# Side-chain edits in a minibinder against FliW

The binder covered a surface of the flagellar assembly factor FliW, from Nitrospinota, made of loops and neighbouring helices. Aromatic and aliphatic side chains were mixed there with a few acidic ones, and an alanine-rich helix near the C-terminus extended the site.

Target sequence: MQFETVRFGLIEFDEEDVLEFPVGIYGFEREQRFVLVPFDPNIDCPLQWLQSLTTPGLAFVVTDPYAFMPDYRWSLSLEEERQVDKDGADEISVLIIVTVPDAYTDMTGNFLAPLVINPRTRLARQVVLTTVEYDTRHYLLPDEVRAGAKIAAE

Starting design, an 88-residue minibinder: SSLEEIFERLAKKNKQSQGFGKYLLKALKKGEEKVDLKKAFEILDKIEKTKDEEEFKKLKKELYEEMKKAAKNKYQEFLLGIFFGFLK

The two are predicted to dock like this:
């Protein structure tokens, strides 16, 4: 399968790589089909692009929350499990949306509202966690990196 | 240190990367002896001379893999990956 994108040009992917978001993402509820694109094809970078297969110019930066918060906790309600067609044997993947500003070292992750993905069904949705109090704009890089970047930029 | 020079040369065009490089230097310092510094500097010299985007991407990967040897855990590998992922 092929899709022309603004950032990556023509991308090729298999049907099994498509992630289906039946209700979209908050603020983008009509965006229902996505594919993951590596942030850098040659570097083992924890960032990835979640590229819309509807809107060529729309992609989200996403990452594994456990790369930055090893004790990250999340759970799904029964209704949320049904929405991704989870059965008892399924292992659900989790990603968080990352906001990358011009000063990229100030990047933040939305740990409160992760994307949950069932790899077997390829169904996904964004959930808002209700049993924990995480930030929607949690800095990903250490304070020392961010402080040092500001000094170097002067 | 030799890692210090590598980070400084990689980050000279990007102020955010300069601060990030200083942090990474401190984090990777104890693992410096695991890096083939001669190889790393040879790659870095080629990076600075190349005008070919595909050669640049290849050389960047090679340098990343060499410097990753100094990382003591997966978190440091992730931070190094982010640093390299934003290099132009």
């Amino acid at each position: 399968m092929q899709f022309e994108t603004v950032r990556f040009g023509l991308i090729e992917f298999d049907e099994e790589d498509v992630l289906e978001f039946p209700v979209g993402i908050y603020g983008f509820e009509r965006e229902q089909r996505f594919v993951l694109v590596p942030f850098d094809p040659n570097i083992d970078c924890p960032l990835q692009w979640l590229q819309s297969l509807t809107t060529p110019g729309l992609a989200f930066v996403v990452t594994d929350p456990y790369a930055f918060m090893p004790d990250y906790r999340w759970s799904l309600s029964l209704e949320e499990e049904r929405q991704v067609d989870k059965d008892g044997a399924d292992e659900i993947s989790v990603l968080i949306i990352v906001t990358v500003p011009d000063a990229y070292t100030d990047m933040t992750g939305n740990f409160l509202a992760p994307l949950v993905i069932n790899p077997r069904t390829r169904l996904a949705r964004q959930v808002v966690l209700t049993t924990v109090e995480y930030d929607t704009r949690h800095y990903l890089l250490p304070d020392e990196v961010r402080a040092g970047a500001k000094i170097a930029a002067e | 240190s030799s890692l210090e020079e590598i980070f400084e040369r990689l980050a000279k065009k990007n102020k955010q990367s300069q601060g990030f490089g200083k942090y990474l230097l401190k984090a990777l310092k104890k693992g410096e002896e695991k890096v083939d510094l001669k190889k790393a500097f040879e790659i870095l010299d080629k990076i600075e001379k190349t005008k070919d985007e595909e050669e640049f991407k290849k050389l960047k990967k090679e340098l990343y893999e060499e410097m990753k040897k100094a990382a003591k855990n997966k978190y440091q590998e992730f931070l190094l990956g982010i640093f390299f992922g934003f290099l132009k």

Binder helix 2 lay against FliW Y104 and the C-terminal helix, helix 4 followed the loop from FliW D40 to D44, and helix 5 met nonpolar residues including FliW F39, P46 and F68. All structures and effects on binding described here were computed by a prediction model, not measured in a laboratory.

Each mutant was made from, and compared with, the incumbent, meaning the best design up to that point. Target residues are labelled FliW, and all others belong to the binder.

## 1. L79->W

L79, in helix 5, rested against FliW P142. With tryptophan there, the mutant was predicted to bind worse. W79 reached FliW F68, L140 and L141 as well as P142, while helix 2 contacts shifted: Q16 gained a hydrogen bond to the FliW Y104 backbone but left FliW A103, and F20 left FliW T105. The bulky ring may have disturbed how the binder sat.

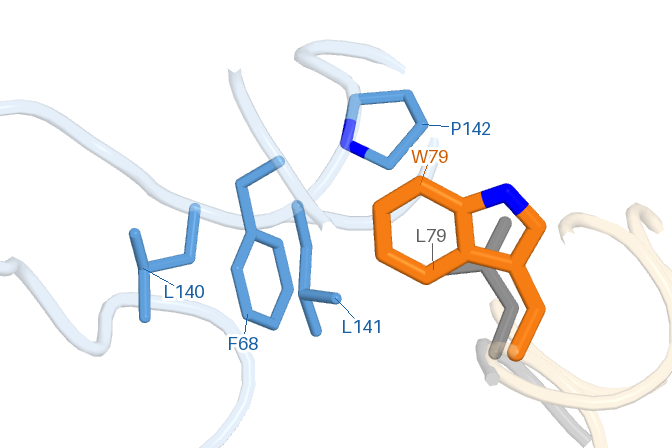
L79->W beside FliW F68, L140, L141 and P142, with the old side chain gray, the new one orange and target residues blue. These views use one predicted model apiece and draw its polar contacts as dashes; the text goes by what most predictions agree on, which may be fewer bonds.

## 2. S17->H

S17, in helix 2, formed a hydrogen bond with FliW Y104. The histidine mutant came out ahead in the prediction and became the incumbent. H17 kept a hydrogen bond and also lay against the tyrosine, suggesting that its polar ring supplied contact surface that serine was too small to offer.

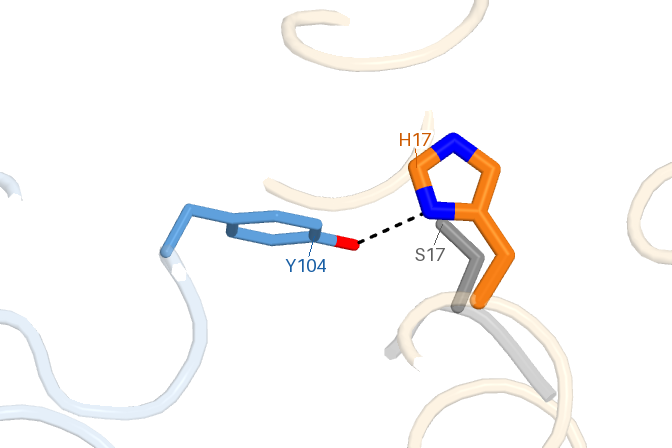
S17->H beside FliW Y104.

## 3. K68->Q/F86->W

K68, in helix 4, had no consistent target contact, whereas F86, in helix 5, sat in a pocket of FliW F39, L47, V100, Y104 and M107. With both edits, the modelled interaction got much weaker. Q68 stayed clear of the target and W86 touched the same pocket residues, but K15 lost FliW A152 and A153. Tryptophan may have been too large to fit without displacing the binder, although the edits were not tested separately.

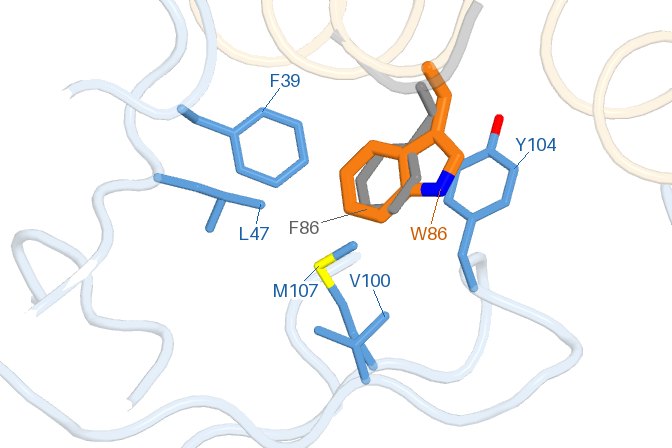
F86->W among FliW F39, L47, V100, Y104 and M107.

## 4. K15->P

K15, in helix 2, leaned on FliW A152 and A153. Proline left predicted binding about the same, and the incumbent stayed. P15 touched the same alanines, and Q16 gained a hydrogen bond to the FliW T105 backbone. This small nonpolar patch apparently had no need of lysine's charge or length.

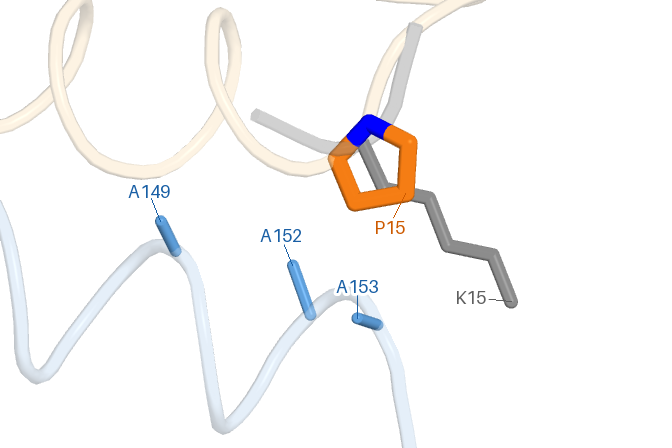
K15->P beside FliW A149, A152 and A153.

## 5. E77->Y

E77, in helix 5, only grazed FliW D44. The tyrosine mutant came out level in the prediction and was not kept. Y77 was just as peripheral, so removing a negative charge near the aspartate seemed to matter little.

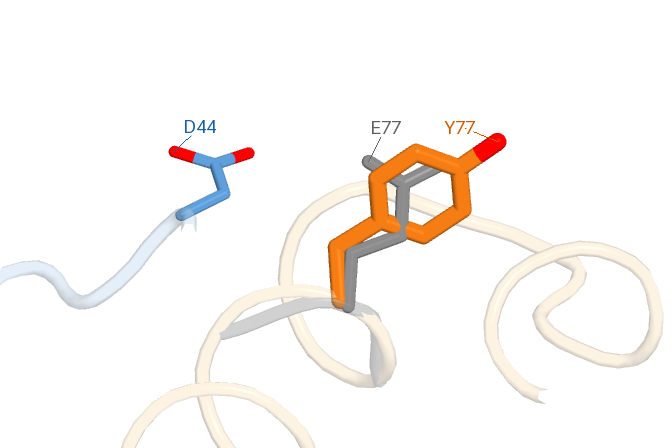
E77->Y near FliW D44.

## 6. F86->I

This edit put isoleucine where F86 met FliW F39, L47, V100, Y104 and M107. The mutant was predicted to bind far more weakly. I86 reached only FliW F39 and Y104, and F78 lost FliW P46. The shorter, branched side chain probably left much of the pocket empty, so being hydrophobic was not enough.

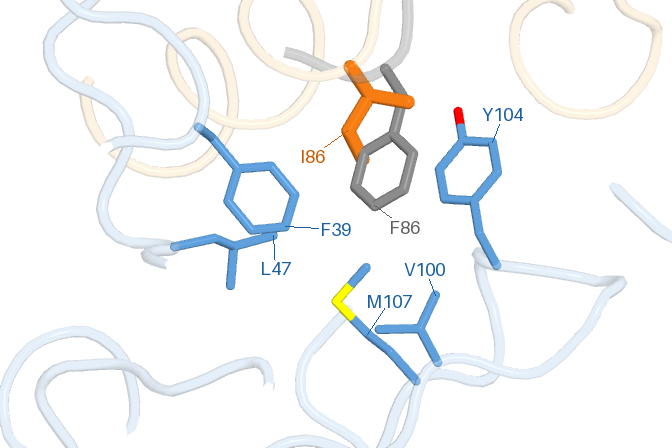
F86->I among FliW F39, L47, V100, Y104 and M107.

## 7. L79->A

Alanine replaced the leucine that touched FliW P142. The modelled interaction was essentially unchanged, and L79 was retained. A79 made no lasting target contact, which implied that the leucine contributed little. The position tolerated trimming better than it had tolerated tryptophan.

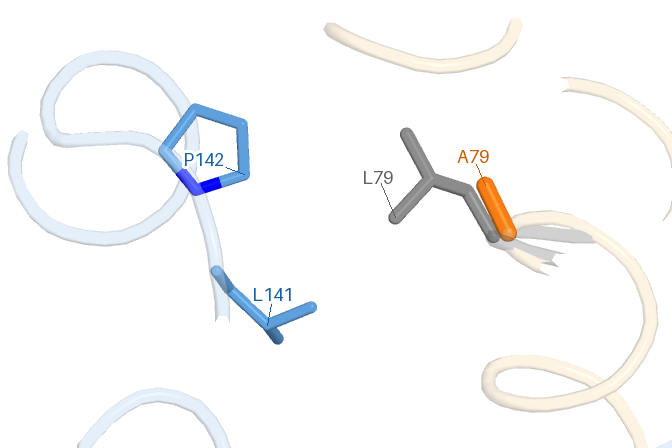
L79->A near FliW L141 and P142.

## 8. K26->G/F86->R

In the incumbent, K26 of helix 2 formed a salt bridge with FliW E144, and F86 filled the nonpolar pocket. The double mutant came out far behind in the prediction. It could not be placed reliably on the target, so its contacts were unknown. Burying arginine's charge would be costly, while glycine cannot form the salt bridge and tends to loosen helices. Either edit could have contributed.

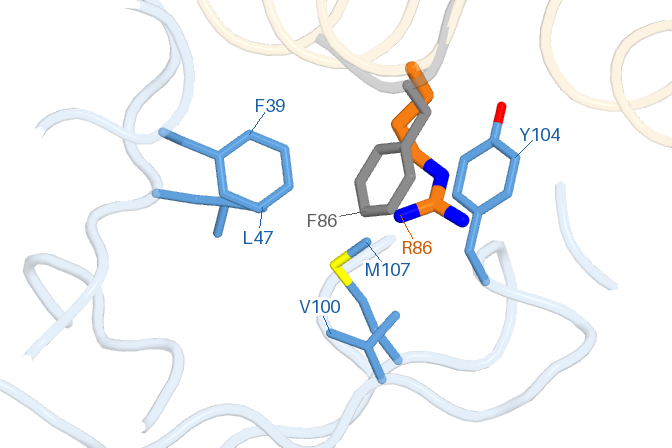
F86->R, with the mutant laid onto the incumbent's pose, among FliW F39, L47, V100, Y104 and M107.

## 9. Y23->K/K61->D

Y23, in helix 2, covered FliW P142, E144 and V145, and K61, in helix 4, touched FliW N42. This mutant was predicted to bind much worse, and no trustworthy arrangement of the complex emerged. Lysine may have been a poor substitute for the broad tyrosine ring, and aspartate may have been repelled by the loop carrying FliW D40 and D44. The two effects could not be separated.

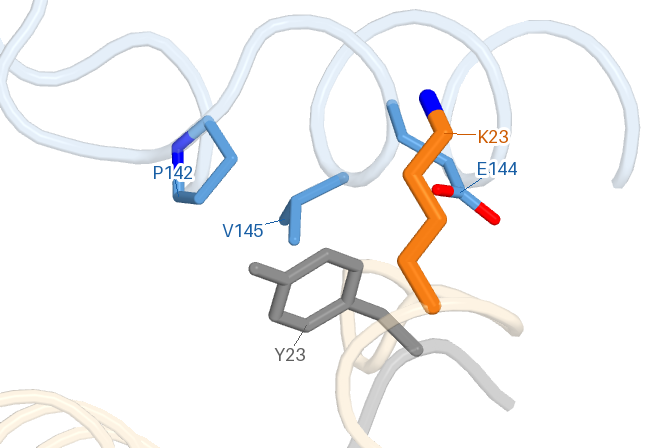
Y23->K, with the mutant superimposed on the incumbent's pose, beside FliW P142, E144 and V145.

## 10. K15->L/F86->R

K15 met FliW A152 and A153, while F86 occupied the pocket around FliW L47 and V100. The modelled interaction became far weaker, and the binder's position was again uncertain. Both mutants containing R86 had now fared badly, and position 15 had accepted proline, so a charge in the pocket was the likelier cause, though arginine was never tested alone.

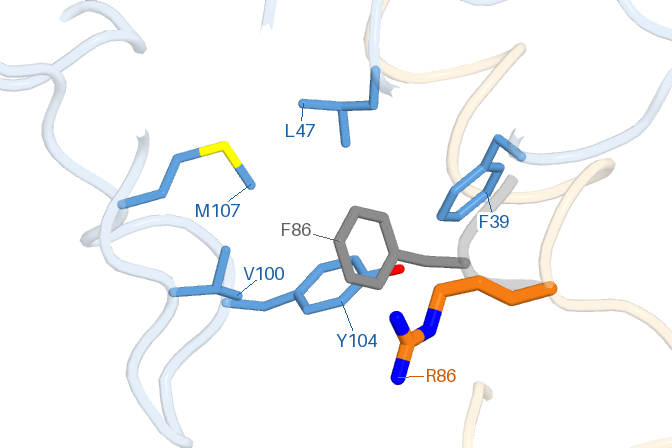
F86->R among FliW F39, L47, V100, Y104 and M107.

## 11. F20->W

F20, in helix 2, nestled among FliW Y104, L141 and V145. Enlarging it to tryptophan put the mutant behind in the prediction. W20 still touched FliW L141 and V145, but exchanged its packing against FliW Y104 for a hydrogen bond. That bond apparently did not make up for the lost nonpolar fit.

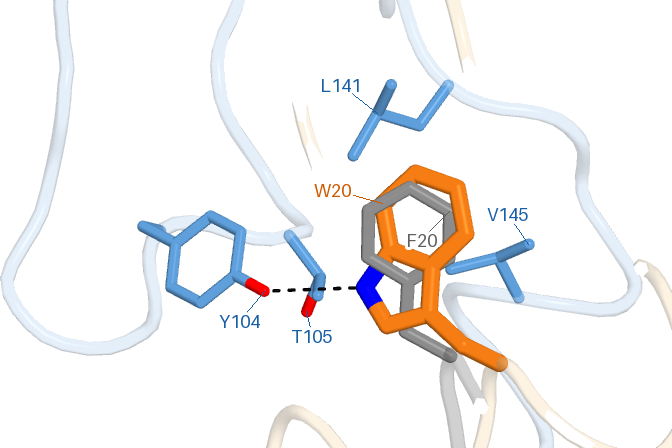
F20->W among FliW Y104, T105, L141 and V145.

## 12. E77->H

Histidine replaced the glutamate at the fringe of FliW D44. The mutant was predicted to bind about as well as the incumbent, which stayed. H77 lay against FliW D44 and hydrogen-bonded to it, and Q16 gained contact with FliW T105, including a bond to its backbone. The added contacts did not explain the flat result, although exposed hydrogen bonds often gain little over those made with water.

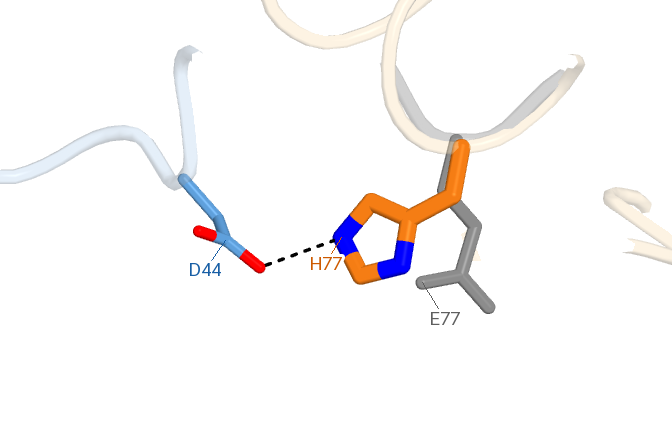
E77->H beside FliW D44.

## 13. F78->N

F78, in helix 5, lay over FliW P46 and A67. With asparagine, the design was predicted to bind more tightly and became the incumbent, carrying H17 as well. N78 kept only FliW P46, but I82 gained FliW M107 and Q16 bonded to the FliW T105 backbone. A smaller, polar residue may have let helix 5 settle more favorably. The Q16 bond was unlikely to be the whole reason, since it had also appeared in neutral mutants.

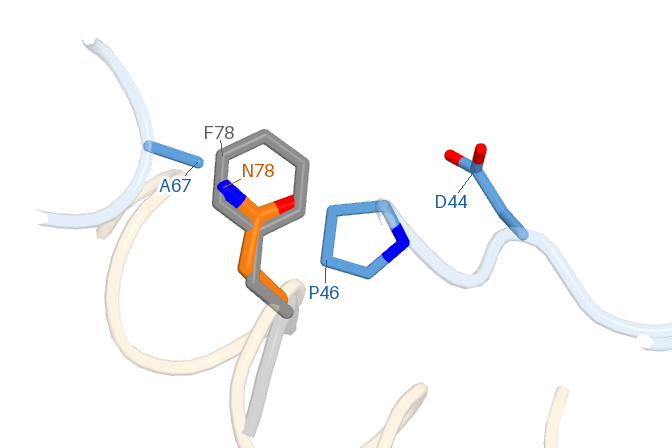
F78->N near FliW D44, P46 and A67.

## 14. K15->P/G85->A

K15 touched FliW A152 and A153, and G85, in helix 5, scarcely reached FliW F39 and I43. The modelled interaction got stronger, and both edits were carried forward. P15 kept the alanine contacts, while the new methyl group of A85 met FliW F39 and C45. Elsewhere, Q18 gained FliW A152, I82 lost FliW M107, and E77 no longer sat close to the like-charged FliW D44.

Alanine plausibly filled a small gap and steadied the helix. Because K15->P alone had been neutral in an earlier incumbent, A85 was the likelier contributor, but it was not tested by itself.

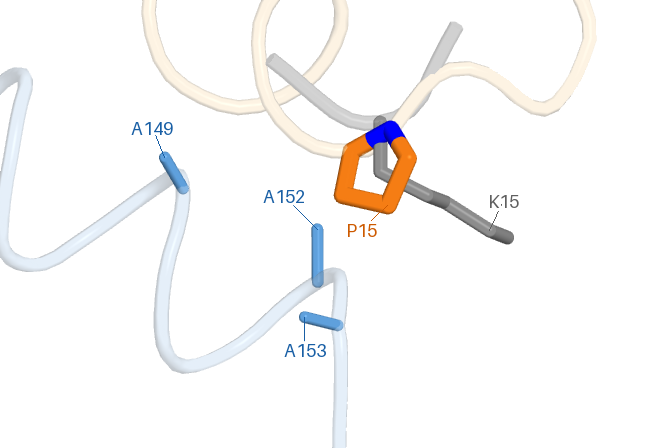
K15->P beside FliW A149, A152 and A153.

## 15. Y64->H

Y64, in helix 4, rested on FliW I43 and hydrogen-bonded to the FliW D44 backbone. Histidine made no clear difference to predicted binding and was not adopted. H64 kept the FliW I43 contact without the hydrogen bond, and K61 lost its bond to the FliW N42 backbone. These bonds to the loop appeared dispensable.

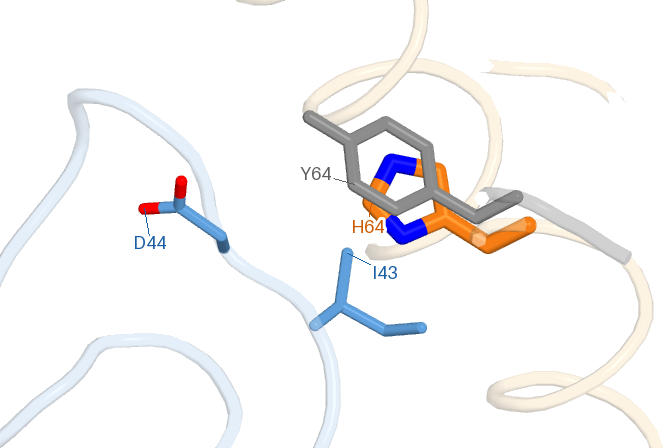
Y64->H beside FliW I43 and D44.

## 16. K61->L

K61 touched FliW N42 and bonded to its backbone. The leucine mutant drew level with the incumbent in the prediction and did not replace it. L61 contacted FliW N42 and I43, so extra nonpolar contact may have offset the lost bond, or neither mattered much.

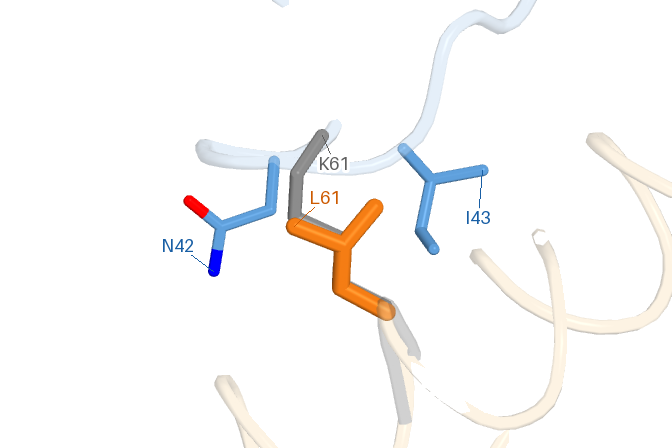
K61->L beside FliW N42 and I43.

## 17. G19->S

G19, in helix 2, made only glancing contact with FliW V145, G148 and A149. With serine, the modelled interaction was about as strong as before, and glycine was retained. S19 bonded to the backbones of FliW V145 and A149 and pressed against FliW G148 and A149. However, Q16 lost its hydrogen bonds to FliW T105 and Q18 left FliW A152, so gains and losses may have cancelled.

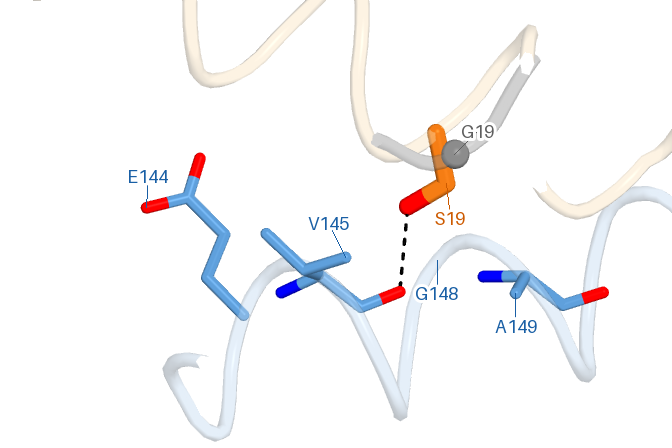
G19->S beside FliW E144, V145, G148 and A149.

## 18. F86->Y

This edit added a hydroxyl to the ring enclosed by FliW F39, L47, V100, Y104 and M107. The mutant was predicted to bind more weakly. Y86 lost FliW L47 and V100, while FliW T105 lost a hydrogen bond with Q16 and its contact with F20. The hydroxyl was probably too polar or too bulky for the aliphatic part of the pocket.

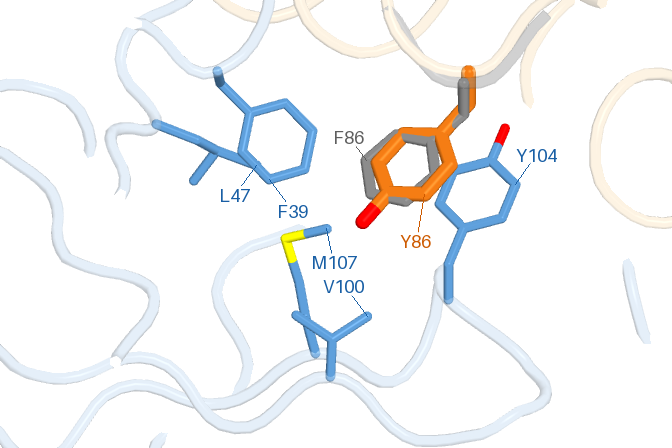
F86->Y among FliW F39, L47, V100, Y104 and M107.

## The best design and what FliW wants from a binder

The best design was mutant 14, which differed from the start by K15->P/S17->H/F78->N/G85->A. It was predicted to bind far better than the starting design, and its interface was modelled with confidence.

Final sequence: SSLEEIFERLAKKNPQHQGFGKYLLKALKKGEEKVDLKKAFEILDKIEKTKDEEEFKKLKKELYEEMKKAAKNKYQENLLGIFFAFLK

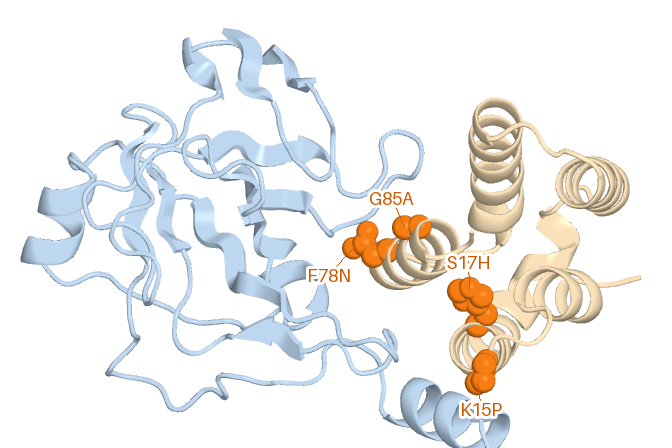
The final complex, with FliW pale blue, the binder pale orange and the side chains that differ from the start shown as orange spheres.

Above all, the predictions favored phenylalanine at binder position 86, in the pocket of FliW F39, L47, V100, Y104 and M107. Around FliW Y104, they preferred phenylalanine at 20 and, at 17, a histidine able both to pack and to hydrogen-bond. They also favored asparagine over phenylalanine at 78, and a small alanine at 85 together with proline at 15. Keeping aromatic Y23 and the K26 salt bridge looked prudent, though that evidence came only from double mutants.

Positions 64 and 77 tolerated the edits tried, as 61 tolerated leucine and 79 alanine, and extra hydrogen bonds at 19 or 77 brought no modelled gain. The predictions argued against tryptophan at 20 or 79, possibly against an acidic residue at 61, and most consistently against smaller, larger, polar or charged replacements for F86.